Student: The target is a cystatin domain-containing protein from Naegleria. Its site is made of the N-terminal stretch and two loops, with parts of the adjoining strands, and the binder is an 88-residue helical minibinder.

Target sequence: MKPGSIGNEKQADEEVKQVIEAVKGEVEQKLGKTLQKYEPLKYATQVVAGTNYFVKVDTGDDIVHLRIYVHFSGSKQLHGVKTGETATSPIQHF

Starting binder sequence: DSLGLSDEGNEALKRFLRRIISRLKRQVRDALSKVKPGSKDARTYKNILKVLDVLENFLKEPDARVDREFLQIFIDISRYIKKVLASQ

How do they fit together?

Tutor: All the structures and binding outcomes we discuss are computed predictions, not measurements. The binder uses helices 2 and 3. Its Thr44, Asn47, Ile48, Val51, Ile77 and Tyr80 gather around target Phe72, while its Leu55, Phe58, Phe70 and Ile73 meet target Pro3. Binder Asp67 forms a salt bridge with target Lys2. Each variant is made from, and compared with, the best design so far, which we call the parent sequence.

Student: What does Asp76→Leu do in helix 3?

Tutor: It brings a predicted loss. Asp76 only grazes target Ala49, and with leucine the binder cannot be placed reliably. An acidic group may suit this peripheral spot better than a hydrophobic one, but so faint a contact explains little.

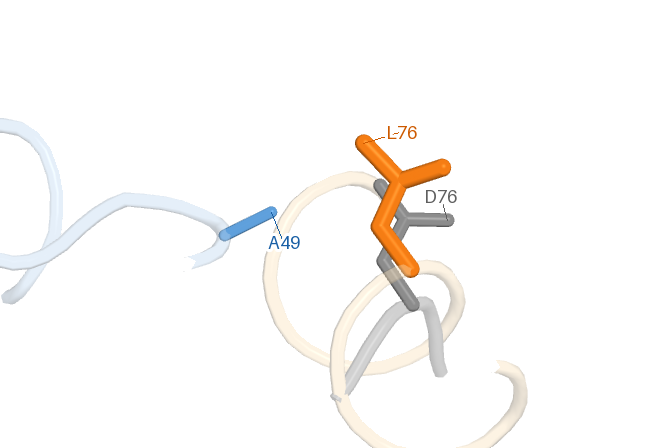
Asp76→Leu near target Ala49, with the old side chain gray, the new one orange and the target blue. Each close-up shows one of several predicted models, with close polar atoms joined by dashes; the description keeps to bonds found in a majority of the models.

Student: And Ile48→Pro, in helix 2?

Tutor: The modelled interface deteriorates. Ile48 rests against target Phe72, whereas the variant has no dependable binding geometry. Proline lacks the backbone NH that a helix needs, so it probably distorts helix 2 as well as removing a hydrophobic partner for the ring.

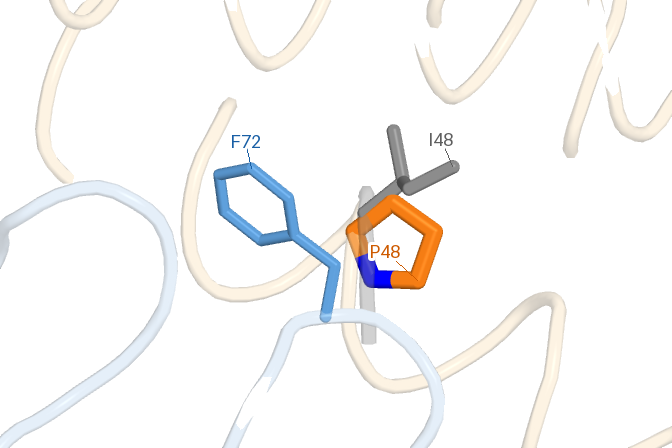
Ile48→Pro beside target Phe72.

Student: What about Thr44→Val, a turn earlier?

Tutor: That is predicted to be tolerated, with no gain, so the parent sequence stays. Threonine lies against target Phe72, and the similarly shaped valine just brushes target Phe72 and Ser73. The hydroxyl seems dispensable in this setting.

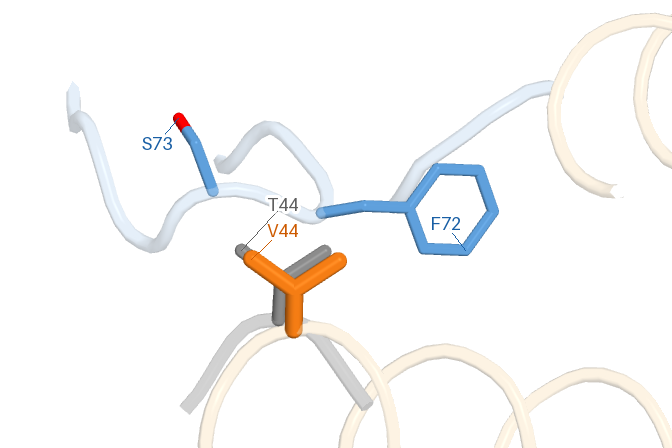
Thr44→Val with target Phe72 and Ser73.

Student: How does Ile77→Val fare in helix 3?

Tutor: The modelled interface improves, and Val77 enters the parent sequence. Both residues touch target Ala49 and Phe72, so the contacts do not reveal why. Valine is one carbon smaller and might let the helix settle more comfortably against the target loops.

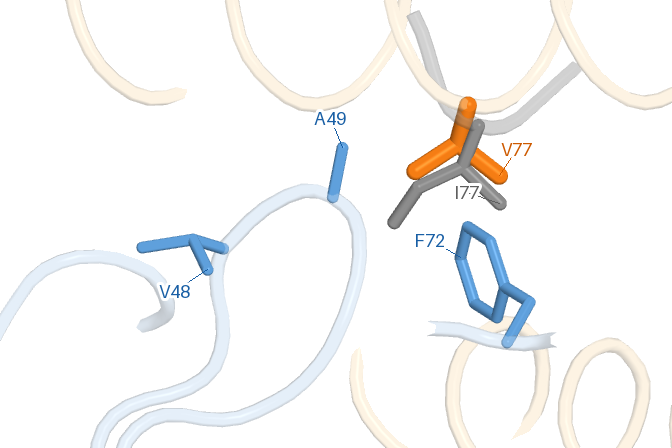
Ile77→Val among target Val48, Ala49 and Phe72.

Student: What follows from Tyr80→Val, further along that helix?

Tutor: The predicted effect is neutral, and tyrosine is retained. Its ring reaches target His71 and Phe72, while valine reaches only Phe72. The contact with the histidine can apparently be given up at little cost.

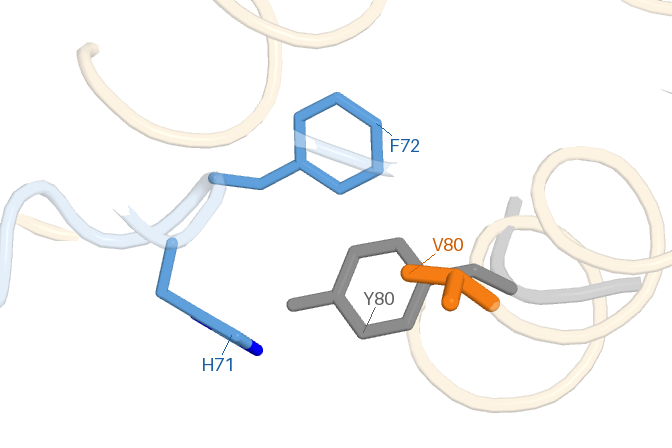
Tyr80→Val next to target His71 and Phe72.

Student: And Arg18→Leu, in helix 1?

Tutor: There is no appreciable predicted change, and it is not adopted. Neither side chain makes lasting contact with the target, which may be why exchanging a charge for a hydrophobic group matters so little.

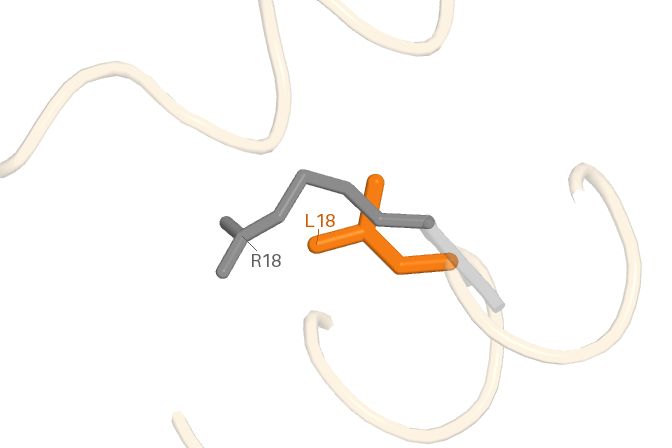
Arg18→Leu, with no target residue near enough to draw.

Student: What happens with Tyr80→Leu?

Tutor: A large predicted loss. Tyrosine sits against target His71 and Phe72, but leucine leaves the binder without a convincing placement. Losing the ring cannot be the whole reason, since valine is tolerated. Leucine branches further from the backbone and may fit awkwardly, though the contacts do not settle this.

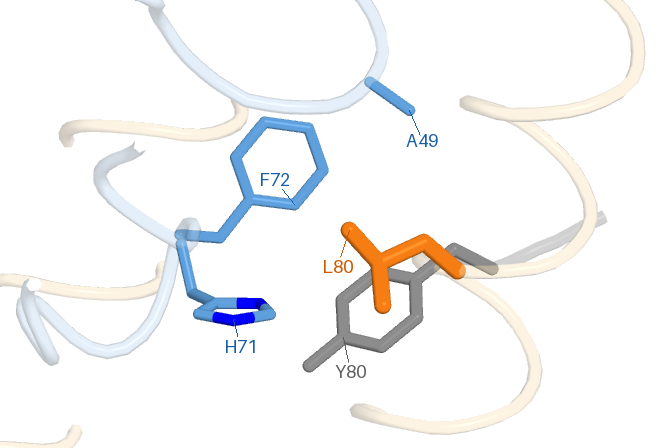
Tyr80→Leu with target Ala49, H is71 and Phe72.

Student: How about Phe58→Trp, in helix 2?

Tutor: It is predicted to be advantageous and is carried forward. Tryptophan meets target Lys2 and Pro3, just as phenylalanine does. Aromatic faces pair well with proline rings and the hydrocarbon part of lysine, and the broader indole plausibly covers them more fully.

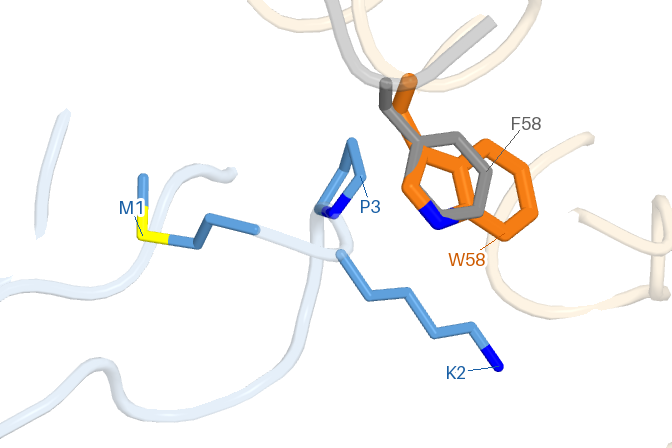
Phe58→Trp alongside target Met1, Lys2 and Pro3.

Student: What does Val51→Asn do in the middle of that helix?

Tutor: The predicted effect is positive, so Asn51 joins the parent sequence. Valine offers nonpolar contact with target Val47 and Phe72. Asparagine gives up the former, keeps the latter and hydrogen-bonds to the backbone of target Val48 and Gly50. Loops often expose unpaired backbone groups, and satisfying them probably repays the cost of putting an amide in hydrophobic surroundings.

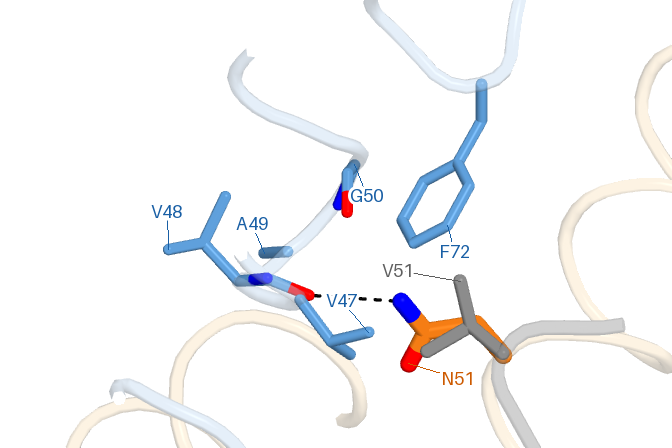
Val51→Asn with target Val47, Val48, Ala49, Gly50 and Phe72.

Student: And Tyr80→Phe?

Tutor: The modelled interface holds level, and Tyr80 stays. Phenylalanine preserves the contacts with target His71 and Phe72, suggesting that the tyrosine hydroxyl adds little.

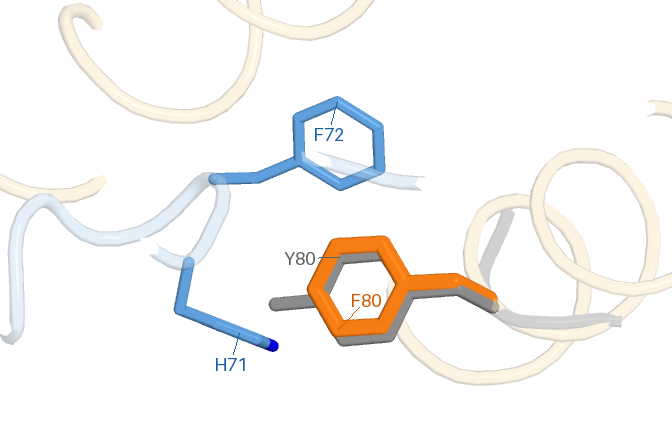
Tyr80→Phe beside target His71 and Phe72.

Student: What is the result of Trp58→Leu?

Tutor: It is predicted to be severely damaging. Where tryptophan covers target Lys2 and Pro3, the leucine variant has no trustworthy bound arrangement. Hydrophobicity alone seems insufficient here, as leucine lacks the flat face that phenylalanine and tryptophan share.

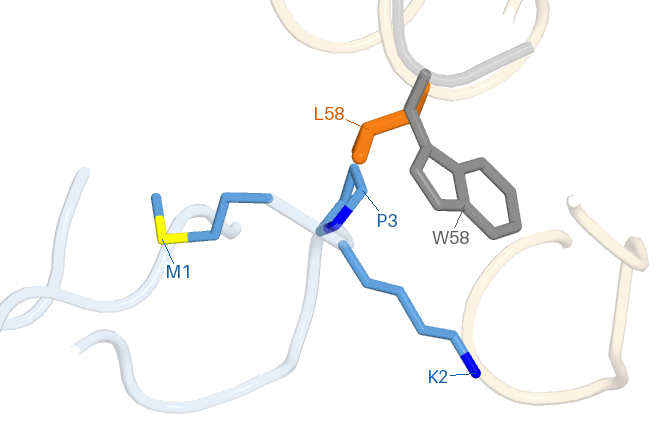
Trp58→Leu, laid onto the earlier design's pose, with target Met1, Lys2 and Pro3.

Student: Suppose Leu55→Val in helix 2 comes with Glu69→Asn, Asp76→Met and Tyr80→Leu in helix 3?

Tutor: The modelled interface deteriorates sharply. In the parent sequence, Leu55 touches target Pro3, Glu69 meets target Gly4, Asp76 skims target Ala49, and Tyr80 leans on target His71 and Phe72. The variant cannot be positioned with confidence. Leu80 is a suspect, given its effect alone in an earlier parent sequence, but the other substitutions may contribute.

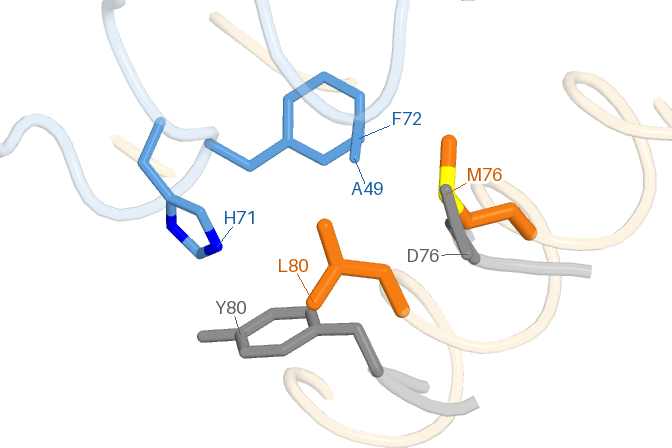
Tyr80→Leu and Asp76→Met near target Ala49, His71 and Phe72.

Student: What about Asn47→Tyr, in helix 2?

Tutor: The predicted effect is negative. Asn47 both touches target Phe72 and hydrogen-bonds to its backbone, and tyrosine keeps only the packing. Binder Thr44 picks up a hydrogen bond to that backbone, apparently without making up the difference. A compact amide seems better matched to this loop than a bulky ring.

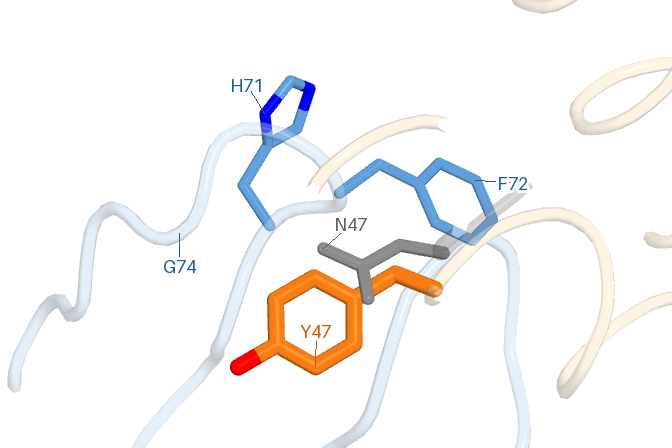
Asn47→Tyr with target His71, Phe72 and Gly74.

Student: How does a variant with Arg18→Leu, Asp41→Leu, Leu55→Tyr and Val77→Thr fare?

Tutor: It gives a predicted gain, and all four pass into the parent sequence. Tyr55 keeps leucine's contact with target Pro3, extends to target Val47 and hydrogen-bonds to the backbone of target Val48. Thr77 stays against target Phe72 but loses target Ala49, and binder Trp58 now also reaches target Met1. Positions 18 and 41, in helices 1 and 2, have no persistent target contact before or after. Tyrosine's combination of a ring and a polar tip is an appealing explanation, but this variant cannot assign the credit.

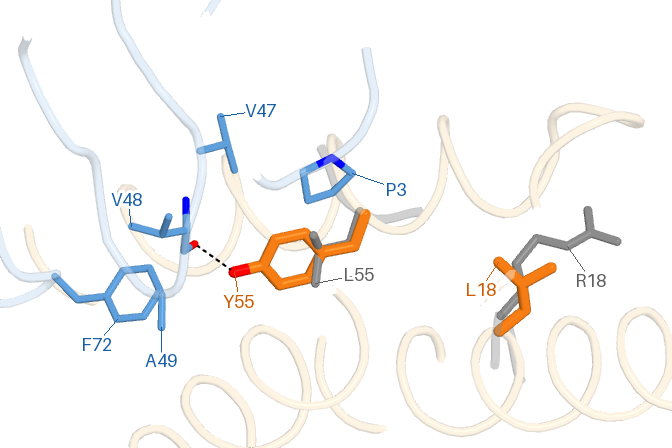
Leu55→Tyr and Arg18→Leu, with target Pro3, Val47, Val48, Ala49 and Phe72.

Student: What does Trp58→Leu do in this background?

Tutor: Again the predicted loss is large. Tryptophan spans target Met1, Lys2 and Pro3, and with leucine no reliable complex emerges. The newer contacts elsewhere do not appear to compensate for the missing indole.

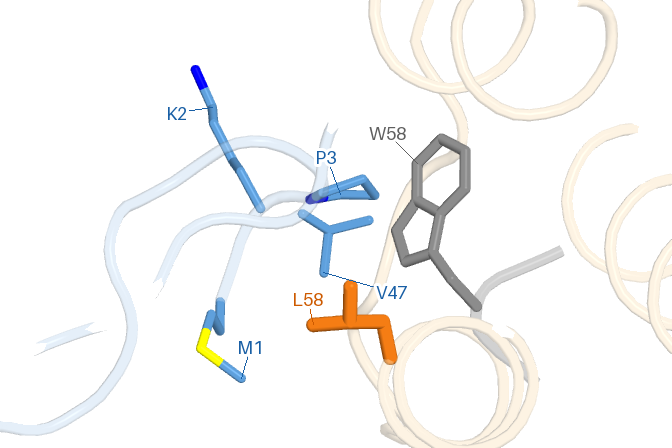
Trp58→Leu near target Met1, Lys2, Pro3 and Val47.

Student: And Ser22→Ala in helix 1, together with Leu41→Ile, Asn51→Thr and Tyr55→Phe?

Tutor: That set is predicted to be damaging. Thr51 still touches target Phe72 but lacks the hydrogen bonds to target Val48 and Gly50. Phe55 retains target Pro3 while losing target Val47 and the bond to the Val48 backbone. Binder positions 22 and 41 make no consistent contact either way. The lost hydrogen bonds are a likely cause, since threonine has less reach and phenylalanine has no hydroxyl, though no substitution is isolated.

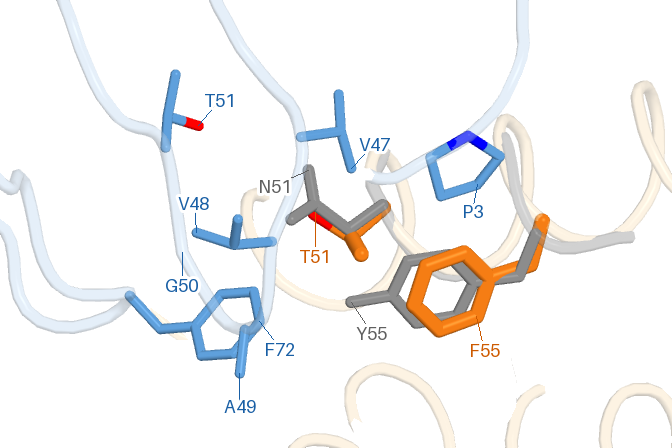
Asn51→Thr and Tyr55→Phe with target Pro3, Val47, Val48, Gly50 and Phe72.

Student: What comes of Lys40→Arg, in helix 2?

Tutor: Predicted binding is essentially unchanged, so lysine remains. Both long, positively charged side chains only skim target Ser73 at the rim of the site.

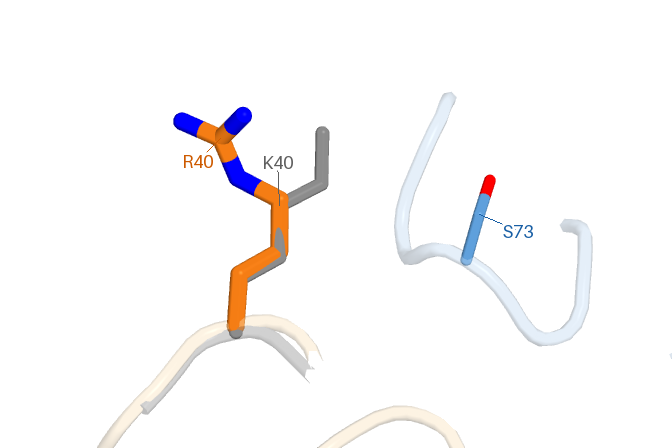
Lys40→Arg beside target Ser73.

Student: How about Ile73→Val, in helix 3?

Tutor: The predicted effect is strongly negative. Ile73 bridges target Pro3 and Val48, whereas valine reaches only Val48. Elsewhere, binder Tyr55 loses its hydrogen bond to target Val48, binder Thr77 leaves target Phe72, and binder Thr44 leaves target Ser73. Binder Arg43 gains a hydrogen bond to the Ser73 backbone, which does not rescue it. Isoleucine's extra carbon may help set how the whole binder sits, so the same trimming can have opposite effects at positions 73 and 77.

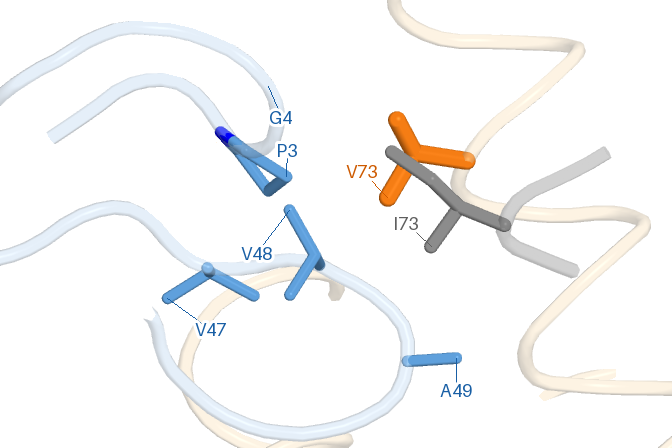
Ile73→Val among target Pro3, Gly4, Val47, Val48 and Ala49.

Student: What happens with Thr44→Ala, Asn51→Tyr, Glu69→Ser and Tyr80→Asn together?

Tutor: The modelled interface deteriorates greatly. In the parent sequence, Thr44 meets target Phe72 and Ser73, Asn51 bonds to the backbone of target Val48 and Gly50, Glu69 grazes target Gly4, and Tyr80 rests on target His71 and Phe72. The variant's placement is too uncertain to describe. Tyrosine may be too bulky at position 51, while Ala44 and Asn80 may offer target Phe72 less cover, but these effects cannot be separated.

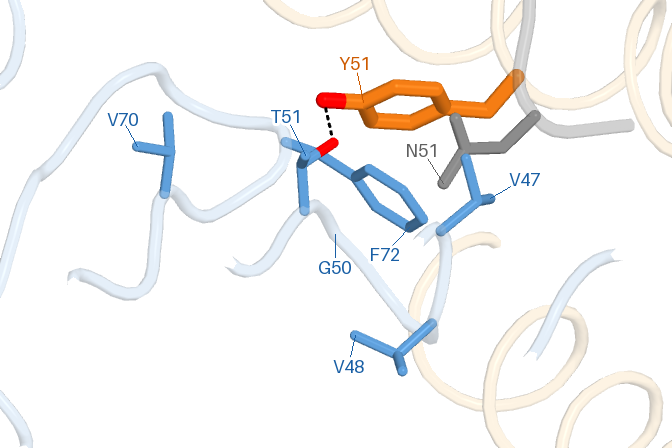
Asn51→Tyr with target Val47, Val48, Gly50, Thr51, Val70 and Phe72.

Student: Which design is best overall?

Tutor: The one carrying Arg18→Leu, Asp41→Leu, Val51→Asn, Leu55→Tyr, Phe58→Trp and Ile77→Thr, the last by way of valine. It shows a large predicted gain over the start, and its interface is modelled with confidence.

Its sequence is: DSLGLSDEGNEALKRFLLRIISRLKRQVRDALSKVKPGSKLARTYKNILKNLDVYENWLKEPDARVDREFLQIFIDTSRYIKKVLASQ

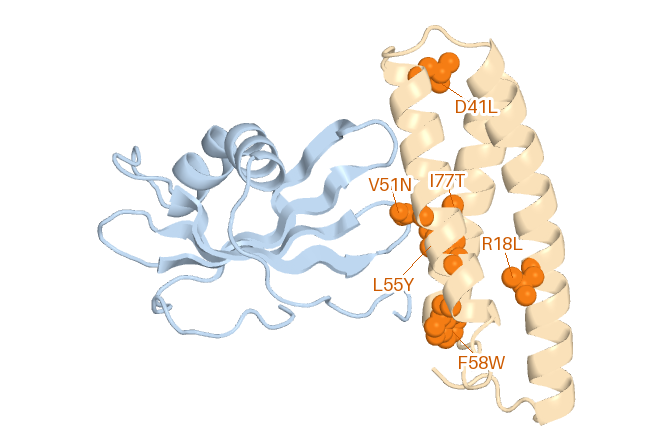
The whole final complex, with the target pale blue, the binder pale orange and the side chains that differ from the start as orange spheres.

Student: So what does this target want from a binder?

Tutor: The predictions favor close packing around target Pro3 and Phe72, combined with hydrogen bonds to loop backbone. At the target's N-terminus, they favor a broad aromatic at binder position 58, with tryptophan the best of those tried, and isoleucine at 73. Binder Phe70 and the salt bridge from binder Asp67 to target Lys2 persist, although no variant tests them.

For the target loop around Val48, they favor side chains that both pack and hydrogen-bond: asparagine at binder position 51 and probably tyrosine at 55, whose support comes only from combined substitutions. Around target Phe72, they favor binder Asn47 for its backbone bond and Ile48 for packing, with a small branched residue at 77. Position 80 accepts tyrosine, phenylalanine or valine.

The predictions argue against leucine at binder positions 58, 76 or 80, proline at 48, tyrosine at 47 and shortening Ile73, and they suggest avoiding substitutions that give up the hydrogen bonds to the target's loops.